Designing a minibinder against a bacterial RelE/ParE family toxin

How can a small helical protein grip a surface that is mostly polar? That was the problem posed by this site on a bacterial RelE/ParE family toxin from a type II toxin-antitoxin system. Its helices displayed several acidic side chains, with a tryptophan and prolines offering scattered nonpolar surface. Polar groups are comfortable in water, so a binder that covers them has to offer something in exchange.

The target sequence was: MKGCELSPEARDDLQEIWTYIASDNPGAADKLEEDIYAACEFLSENPHVGHKRPDLTDEPVRFWPVRGHYLVMYLPDTKPLKIVRILQGARDASSQLQS

The starting binder, 87 residues long, was: KINKEKAYAKARKIRRRLYRLVHKAKKRTRKRAKKYVRKFKKISKKFLKAANALDDDEEDEELEDLLDELQDVLNELEDFLEDVDDD

Modelled complex:
């Protein structure tokens, strides 16, 4: 029973991240995936702990860091909690959001 | 018949197995295995697009066909790795 829902784009993001890491270290890829899912569950229970980033977007989304390199982008006022994107770092976040 | 949540889980298990097999292979063998990884990635894209398009309660024969294709690539990789070990 999930309190959160990954958008199609977020599912694509997660699989792409996993695949990239798994080329070098499948165990690390699995661990990261587990950490991202755990973060999503945590955010579903604490939706306003993430940070707004008006430098990146005007959308009413918040960002939560995972392992220092990844950002979970979500809509805090949704039920189930909607995970919109899973981004790799601030530079990559700007590029992904502009497309 | 399979729903998208079961399909995601099956595809994930196949993907994890495939990448672990490639990772355990010797460096020279990994280079030769890249064709299986590329084929797997193409089918995985089709699978994810099809699964993402379904509602939670929907079932889809294309999803089962794509899972079979993913399993076939894993099987082909396993056969390839067995042949290399016989060298």
């Amino acid at each position: 029973m999930k309190g959160c829902e990954l958008s199609p784009e977020a599912r694509d993001d997660l699989q792409e991240i996993w695949t990239y890491i798994a080329s070098d270290n499948p165990g690390a890829a699995d661990k990261l995936e587990e950490d991202i899912y755990a973060a999503c569950e945590f955010l579903s229970e604490n939706p306003h702990v993430g940070h707004k980033r008006p430098d990146l977007t005007d959308e009413p989304v918040r960002f939560w860091p995972v392992r220092g390199h990844y950002l979970v982008m979500y809509l805090p006022d949704t039920k189930p909690l909607k995970i919109v994107r899973i981004l790799q770092g601030a530079r990559d976040a700007s590029s992904q959001l502009q497309s | 018949k399979i729903n998208k949540e079961k399909a995601y889980a099956k595809a994930r298990k196949i993907r994890r197995r495939l990448y672990r097999l490639v990772h355990k292979a010797k460096k020279r063998t990994r280079k030769r295995a890249k064709k299986y990884v590329r084929k797997f990635k193409k089918i995985s894209k089709k699978f994810l697009k099809a699964a993402n398009a379904l509602d939670d309660d929907e079932e889809d024969e294309e999803l089962e066909d794509l899972l079979d294709e993913l399993q076939d690539v894993l099987n082909e990789l396993e056969d390839f790795l067995e042949d290399v070990d016989d060298d």

Every structure and effect described here came from computational prediction and an assessment of the modelled interface, and none was measured.

At the outset, the binder's first helix formed salt bridges from Glu5 to target Arg11, from Arg12 to target Glu33, and from Arg16 and Arg20 to target Asp30. Binder Arg15, Arg16 and Tyr19 gathered around target Trp18, while the second helix contributed Leu48 and Asn52. Each variant was made from the best design so far, the incumbent, and compared with it.

1. The replacement Glu5Tyr, near the start of the binder's first helix, was predicted to be helpful. The glutamate had paired with target Arg11, whereas the tyrosine lay against that residue, and binder Tyr19 picked up a contact with target Ser23. An aromatic ring can make a good neighbour for arginine, and perhaps that was worth more than a salt bridge competing with water. This variant became the incumbent.

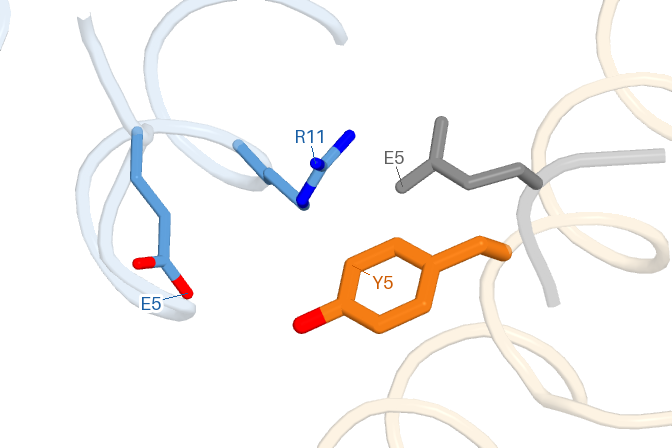
Glu5Tyr is shown near target Glu5 and Arg11, with the old side chain in gray, the new one in orange and target residues in blue. These views use one predicted model apiece and draw its polar contacts as dashes; the text counts only contacts that most of the models share.

2. Arg20His and His23Tyr, made together farther along that helix, outperformed the incumbent in silico. Binder His20 stayed against target Pro26 and exchanged the salt bridge to target Asp30 for a hydrogen bond. Where His23 had touched only Pro26, Tyr23 spread across target Asp24, Asn25 and Pro26, although binder Tyr19 lost target Ser23. The broader coverage may have helped, but neither replacement could be credited alone. Both were carried forward.

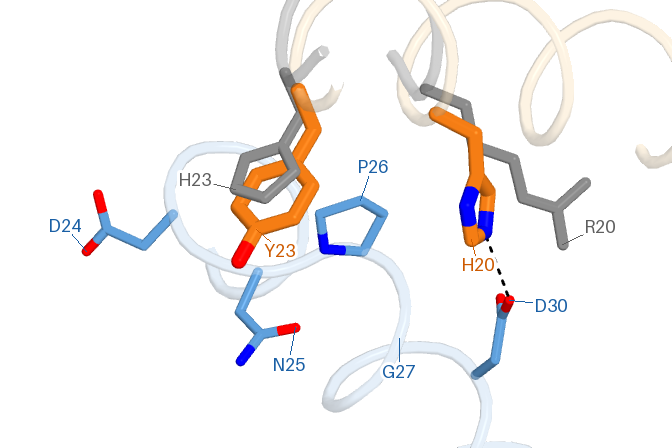
Arg20His and His23Tyr are shown with target Asp24, Asn25, Pro26, Gly27 and Asp30.

3. Lys6Gln, also in the first helix, was predicted to be harmless, performing about as well as the incumbent. Neither side chain made a lasting contact with the target, so this positive charge apparently mattered little to the interface. The replacement was not kept.

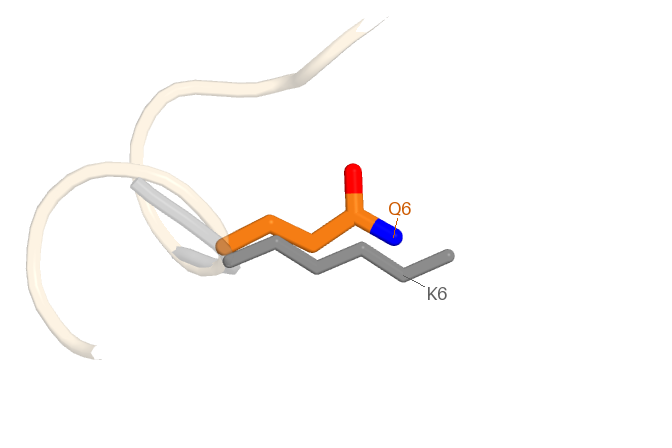
Lys6Gln is shown with no target residue close enough to draw.

4. In the binder's third helix, Glu69Gln came out level with the incumbent in silico. The position did not engage the target as either acid or amide. Binder Leu48 gained a contact with target Asp12, but with no evident benefit, and the incumbent stood.

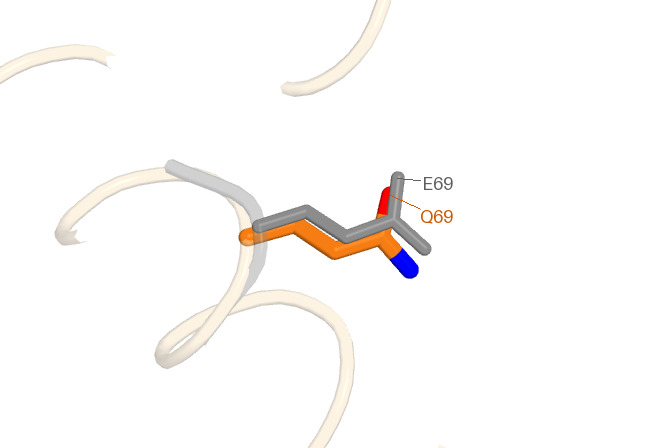
Glu69Gln appears alone, with no target residue within drawing range.

5. Leu48Tyr, in the second helix, underperformed in silico. Both leucine and tyrosine rested against target Gln15, while elsewhere binder Tyr5 lost a hydrogen bond to the target's Glu5. The larger ring may have disturbed how the binder sat, though the local contact did not explain the result. Leucine stayed.

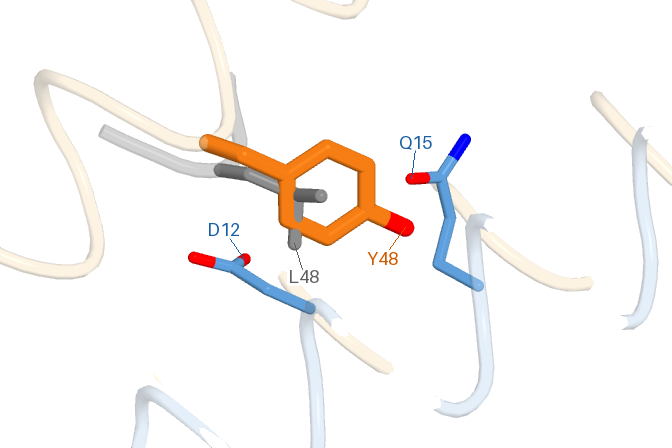
Leu48Tyr is shown beside target Asp12 and Gln15.

6. The pair Arg15Leu and Tyr19Phe, in the first helix, was predicted to be very harmful. Leu15 kept the arginine's contacts with target Gln15 and Trp18. Phe19 kept the tyrosine's contacts with target Trp18, Thr19 and Ala22, and added Ser23. The contacts therefore gave little reason for so large a decline. Losing a positive charge near an acidic surface, losing a hydroxyl, or both could have been responsible. Neither replacement was retained.

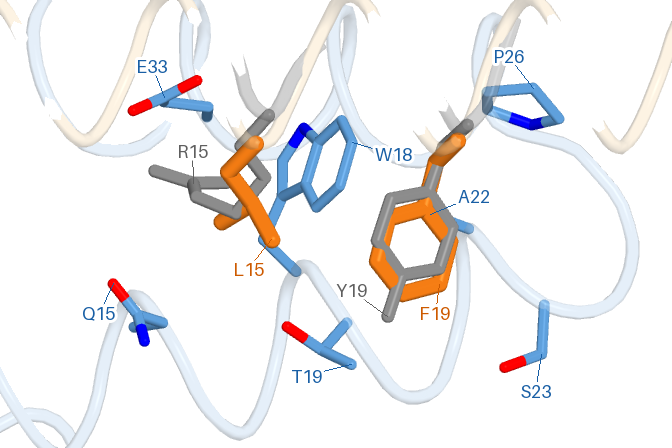
Arg15Leu and Tyr19Phe are shown among target residues including Gln15, Trp18, Thr19, Ala22 and Ser23.

7. With Arg16Trp, the variant underperformed the incumbent by a wide margin in silico. From the first helix, the arginine had leaned on target Trp18 while forming a salt bridge with target Asp30. With tryptophan there, the binder could not be placed reliably on the target. A bulky, neutral ring presumably could not supply the same combination of reach and charge, and the variant was dropped.

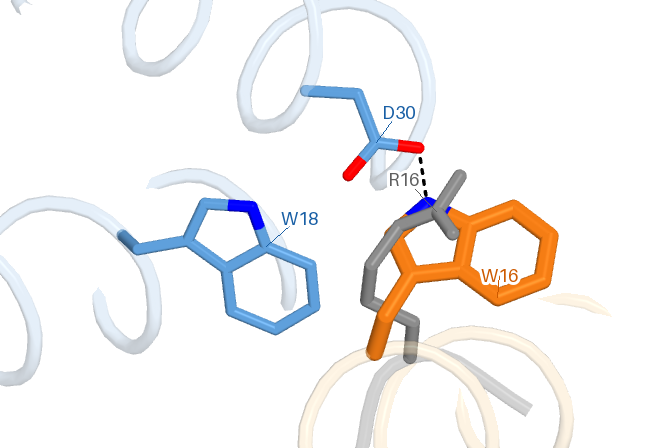
Arg16Trp is shown with target Trp18 and Asp30.

8. One helical turn earlier, Arg12Gln was predicted to be strongly harmful. The glutamine still touched target Glu33, but a hydrogen bond took the place of the salt bridge. Elsewhere, binder Arg16 gained a salt bridge to Glu33, Arg15 a hydrogen bond to target Gln15, and Leu48 a contact with target Asp12. These additions did not compensate, suggesting that the charge mattered at position 12 itself. Arginine stayed.

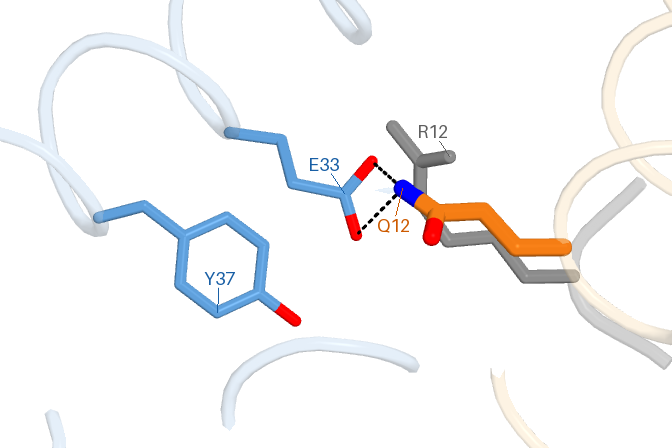
Arg12Gln is shown near target Glu33 and Tyr37.

9. Arg16Leu underperformed severely in silico. The arginine's contact with target Trp18 and its salt bridge to Asp30 were gone, and the binder adopted a different pose in which the leucine merely grazed target Glu33 and Tyr37. This suggested that Arg16 helped to set the binder's orientation, a job that leucine's hydrocarbon did not take over. The incumbent was unchanged.

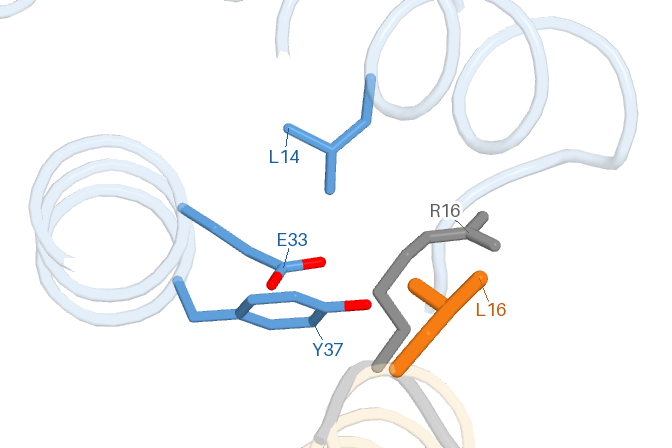
Arg16Leu is shown with target Leu14, Glu33 and Tyr37, with the old binder laid onto the new pose.

10. At the same position, Arg16Val was predicted to be harmful. Valine preserved the contact with target Trp18 but could not pair with target Asp30. A decline despite that preserved contact pointed to the salt bridge as part of the arginine's value. Why valine cost less than leucine or tryptophan was uncertain, although its smaller size may have been easier to accommodate. It was not kept.

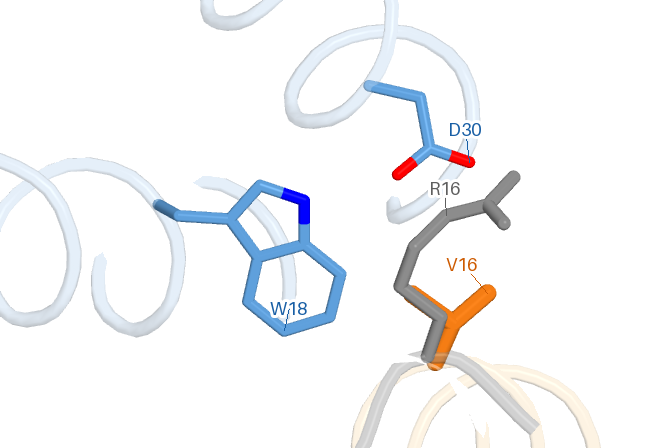
Arg16Val is shown next to target Trp18 and Asp30.

11. Next door, Arg15Met underperformed the incumbent in silico. Methionine lay against target Gln15 and Trp18 just as arginine had, so the contacts left the difference unexplained. Like the earlier leucine, it offered nonpolar surface without a charge. Arginine may have added an attraction to the tryptophan ring or to nearby acidic groups, and it remained in place.

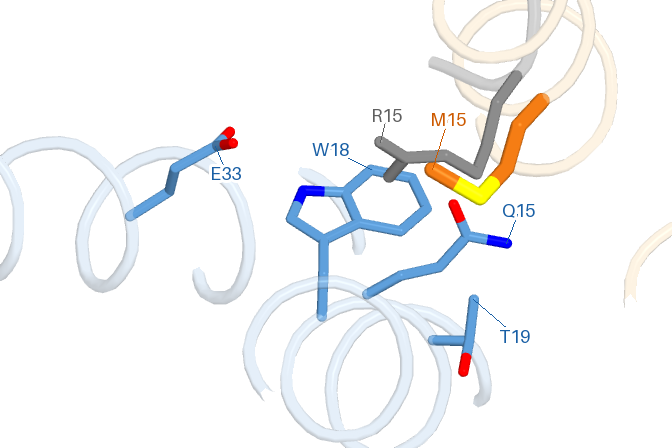
Arg15Met is shown with target Gln15, Trp18, Thr19 and Glu33.

12. The replacement Tyr23Asn was predicted to be harmful. Asparagine formed a hydrogen bond to the backbone of target Asp24 and still met Pro26, but it gave up the tyrosine's broad contact running from Asp24 through Asn25 to Pro26. Covering this stretch seemed to be worth more than a hydrogen bond that water could also supply. Tyrosine was retained.

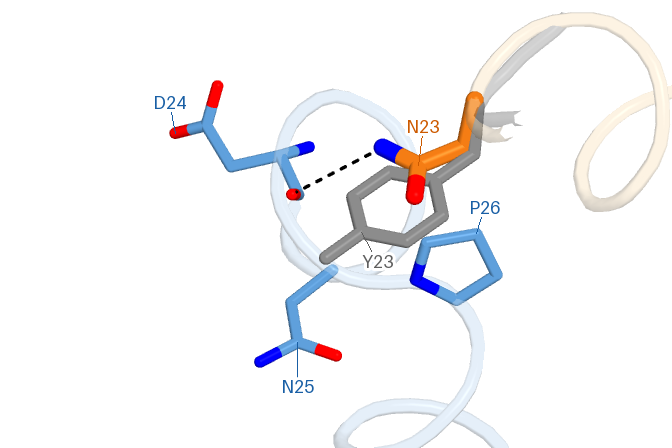
Tyr23Asn is shown against target Asp24, Asn25 and Pro26.

13. Ala11Gly, in the first helix, outperformed the incumbent in silico. Neither residue was in consistent contact with the target. Elsewhere, binder Leu48 gained a contact with target Asp12, and binder Tyr5 lost its contact with target Arg11. Glycine usually destabilizes a helix, and these shifts did not clearly explain the gain, although removing a methyl group might have let the helices settle differently. This variant became the incumbent.

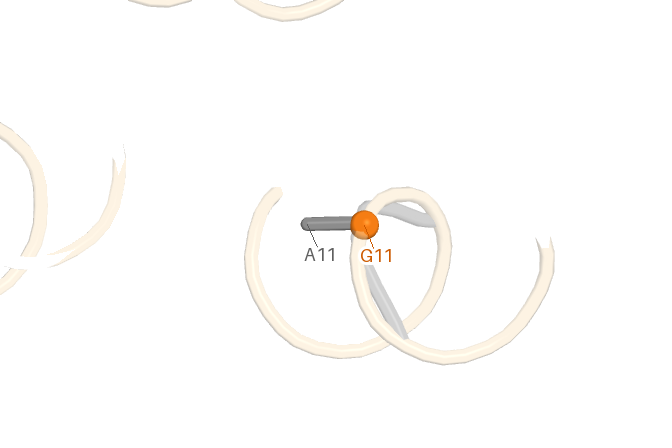
Ala11Gly is shown without target residues, none being near enough to draw.

14. Together, Arg16Leu and Asn52Pro were predicted to be severely harmful. The binder changed pose, and Leu16 only brushed target Gln15 and Glu33, with the arginine's hold on Trp18 and Asp30 gone. In the second helix, Asn52 had touched target Pro8 and hydrogen-bonded to target Asp12, whereas Pro52 made no lasting contact. Proline can distort a helix, but Arg16Leu alone had already been very costly, so the proline's share was unknown. Both were discarded.

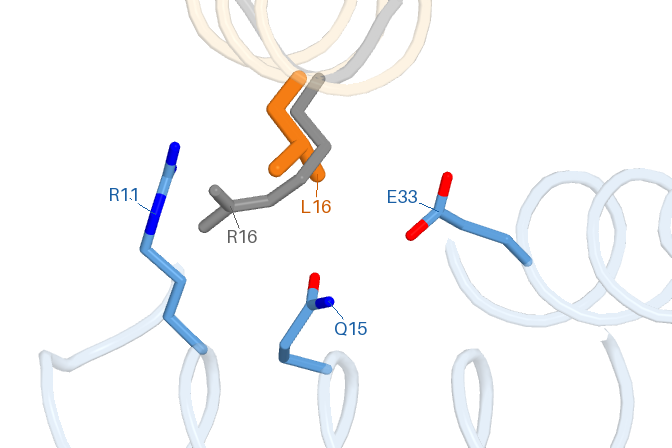
Arg16Leu is shown with target Arg11, Gln15 and Glu33, with the old binder superimposed on the new pose.

15. The variant combining Arg12Ser and Arg16His greatly underperformed in silico. The arginines had formed salt bridges to target Glu33 and Asp30, respectively, and without them no dependable arrangement of the complex emerged. Serine is short and histidine is mostly uncharged at neutral pH, so lost charge pairing was a plausible cause, though their separate effects could not be resolved. The incumbent stood.

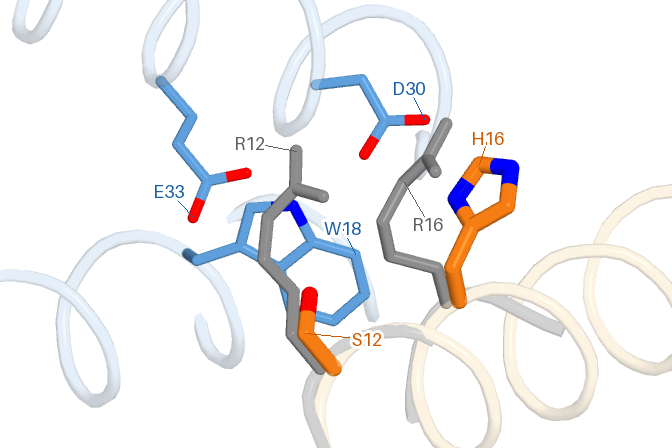
Arg12Ser and Arg16His are shown with target Trp18, Asp30 and Glu33, with the variant laid onto the earlier design's pose.

16. Tyr23Ser with Leu48Phe was predicted to be very harmful. Ser23 reached only target Pro26, losing Asp24 and Asn25, while Phe48 kept target Gln15 but lost Asp12. Binder Arg15 also lost its contact with Gln15, and binder Ser44 its hydrogen bond to that residue. New salt bridges from binder Arg15 and Arg16 to target Glu33, and a restored contact between binder Tyr5 and target Arg11, did not make up the difference. Either replacement could have contributed, and neither was kept.

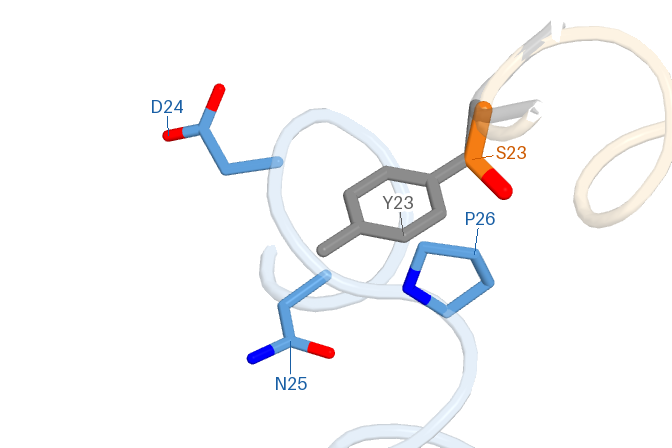
Tyr23Ser is shown beside target Asp24, Asn25 and Pro26.

17. Tyr19Val, in the first helix, underperformed heavily in silico. The tyrosine had spanned target Trp18, Thr19 and Ala22, whereas with valine the binder's position on the target became uncertain. A short, branched side chain probably could not cover that patch, and valine is also a relatively poor helix former. Tyrosine stayed.

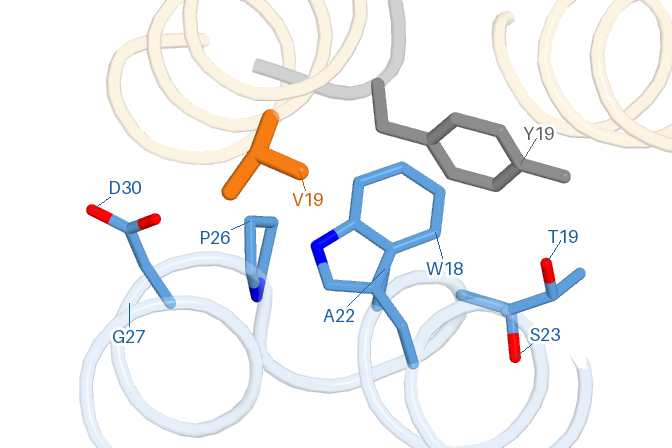
Tyr19Val is shown among target residues including Trp18, Thr19, Ala22 and Ser23.

18. The replacement Tyr23Thr was predicted to be strongly harmful. Threonine touched target Pro26 but not Asp24 or Asn25. Binder Arg12 also lost its salt bridge to target Glu33, while binder Arg15 gained one. As with asparagine and serine, a smaller side chain covered less of the target, and the altered charge pairing may have added to the cost. The variant was set aside.

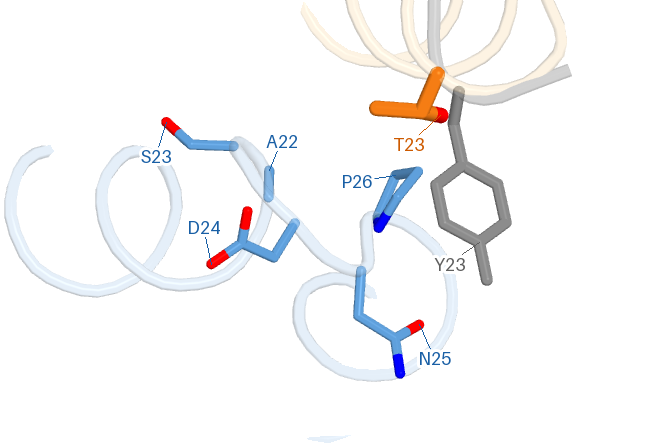
Tyr23Thr is shown with target Ala22, Ser23, Asp24, Asn25 and Pro26.

The best design overall was variant 13, which carried Glu5Tyr, Ala11Gly, Arg20His and His23Tyr. It far outperformed the starting design in silico, and its interface was predicted with confidence.

Its sequence was: KINKYKAYAKGRKIRRRLYHLVYKAKKRTRKRAKKYVRKFKKISKKFLKAANALDDDEEDEELEDLLDELQDVLNELEDFLEDVDDD

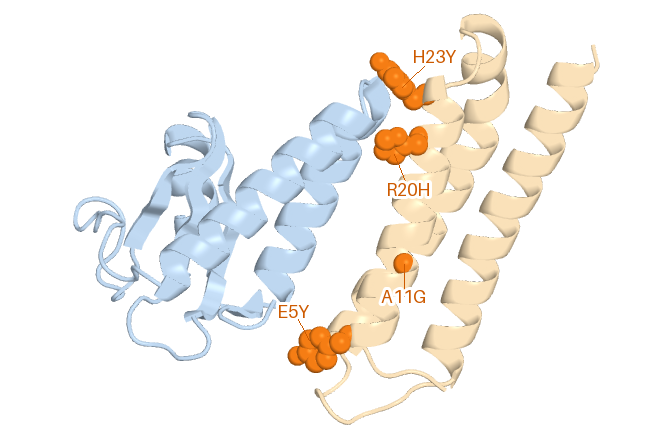
The whole final complex is shown with the target in pale blue, the binder in pale orange and the side chains that differ from the start as orange spheres.

So what did this target want from a binder? The predictions favored a first helix that combined long, positively charged side chains with aromatic rings. Arginine was preferred at binder position 12, facing target Glu33, and at position 16, where it met both target Asp30 and Trp18. It was also preferred at position 15, alongside target Gln15 and Trp18. Tyrosine was favored at position 19, over target Trp18, Thr19 and Ala22, and at position 23, across target Asp24 to Pro26.

Around that core, the predictions favored binder Tyr5, which ended up hydrogen-bonded to target Glu5, Leu48 against target Asp12 and Gln15, and Gly11 for reasons that remained unclear. Binder His20, Ser44 and Asn52 supplied hydrogen bonds, and Tyr8 lay against target Arg11, but none of these was tested alone. The changes to avoid were neutralizing the arginines at 12, 15 and 16, shrinking the tyrosines at 19 and 23, and putting a bulky ring at 48. In these models, new contacts elsewhere did not repay the loss of a well-placed charge or ring in that core.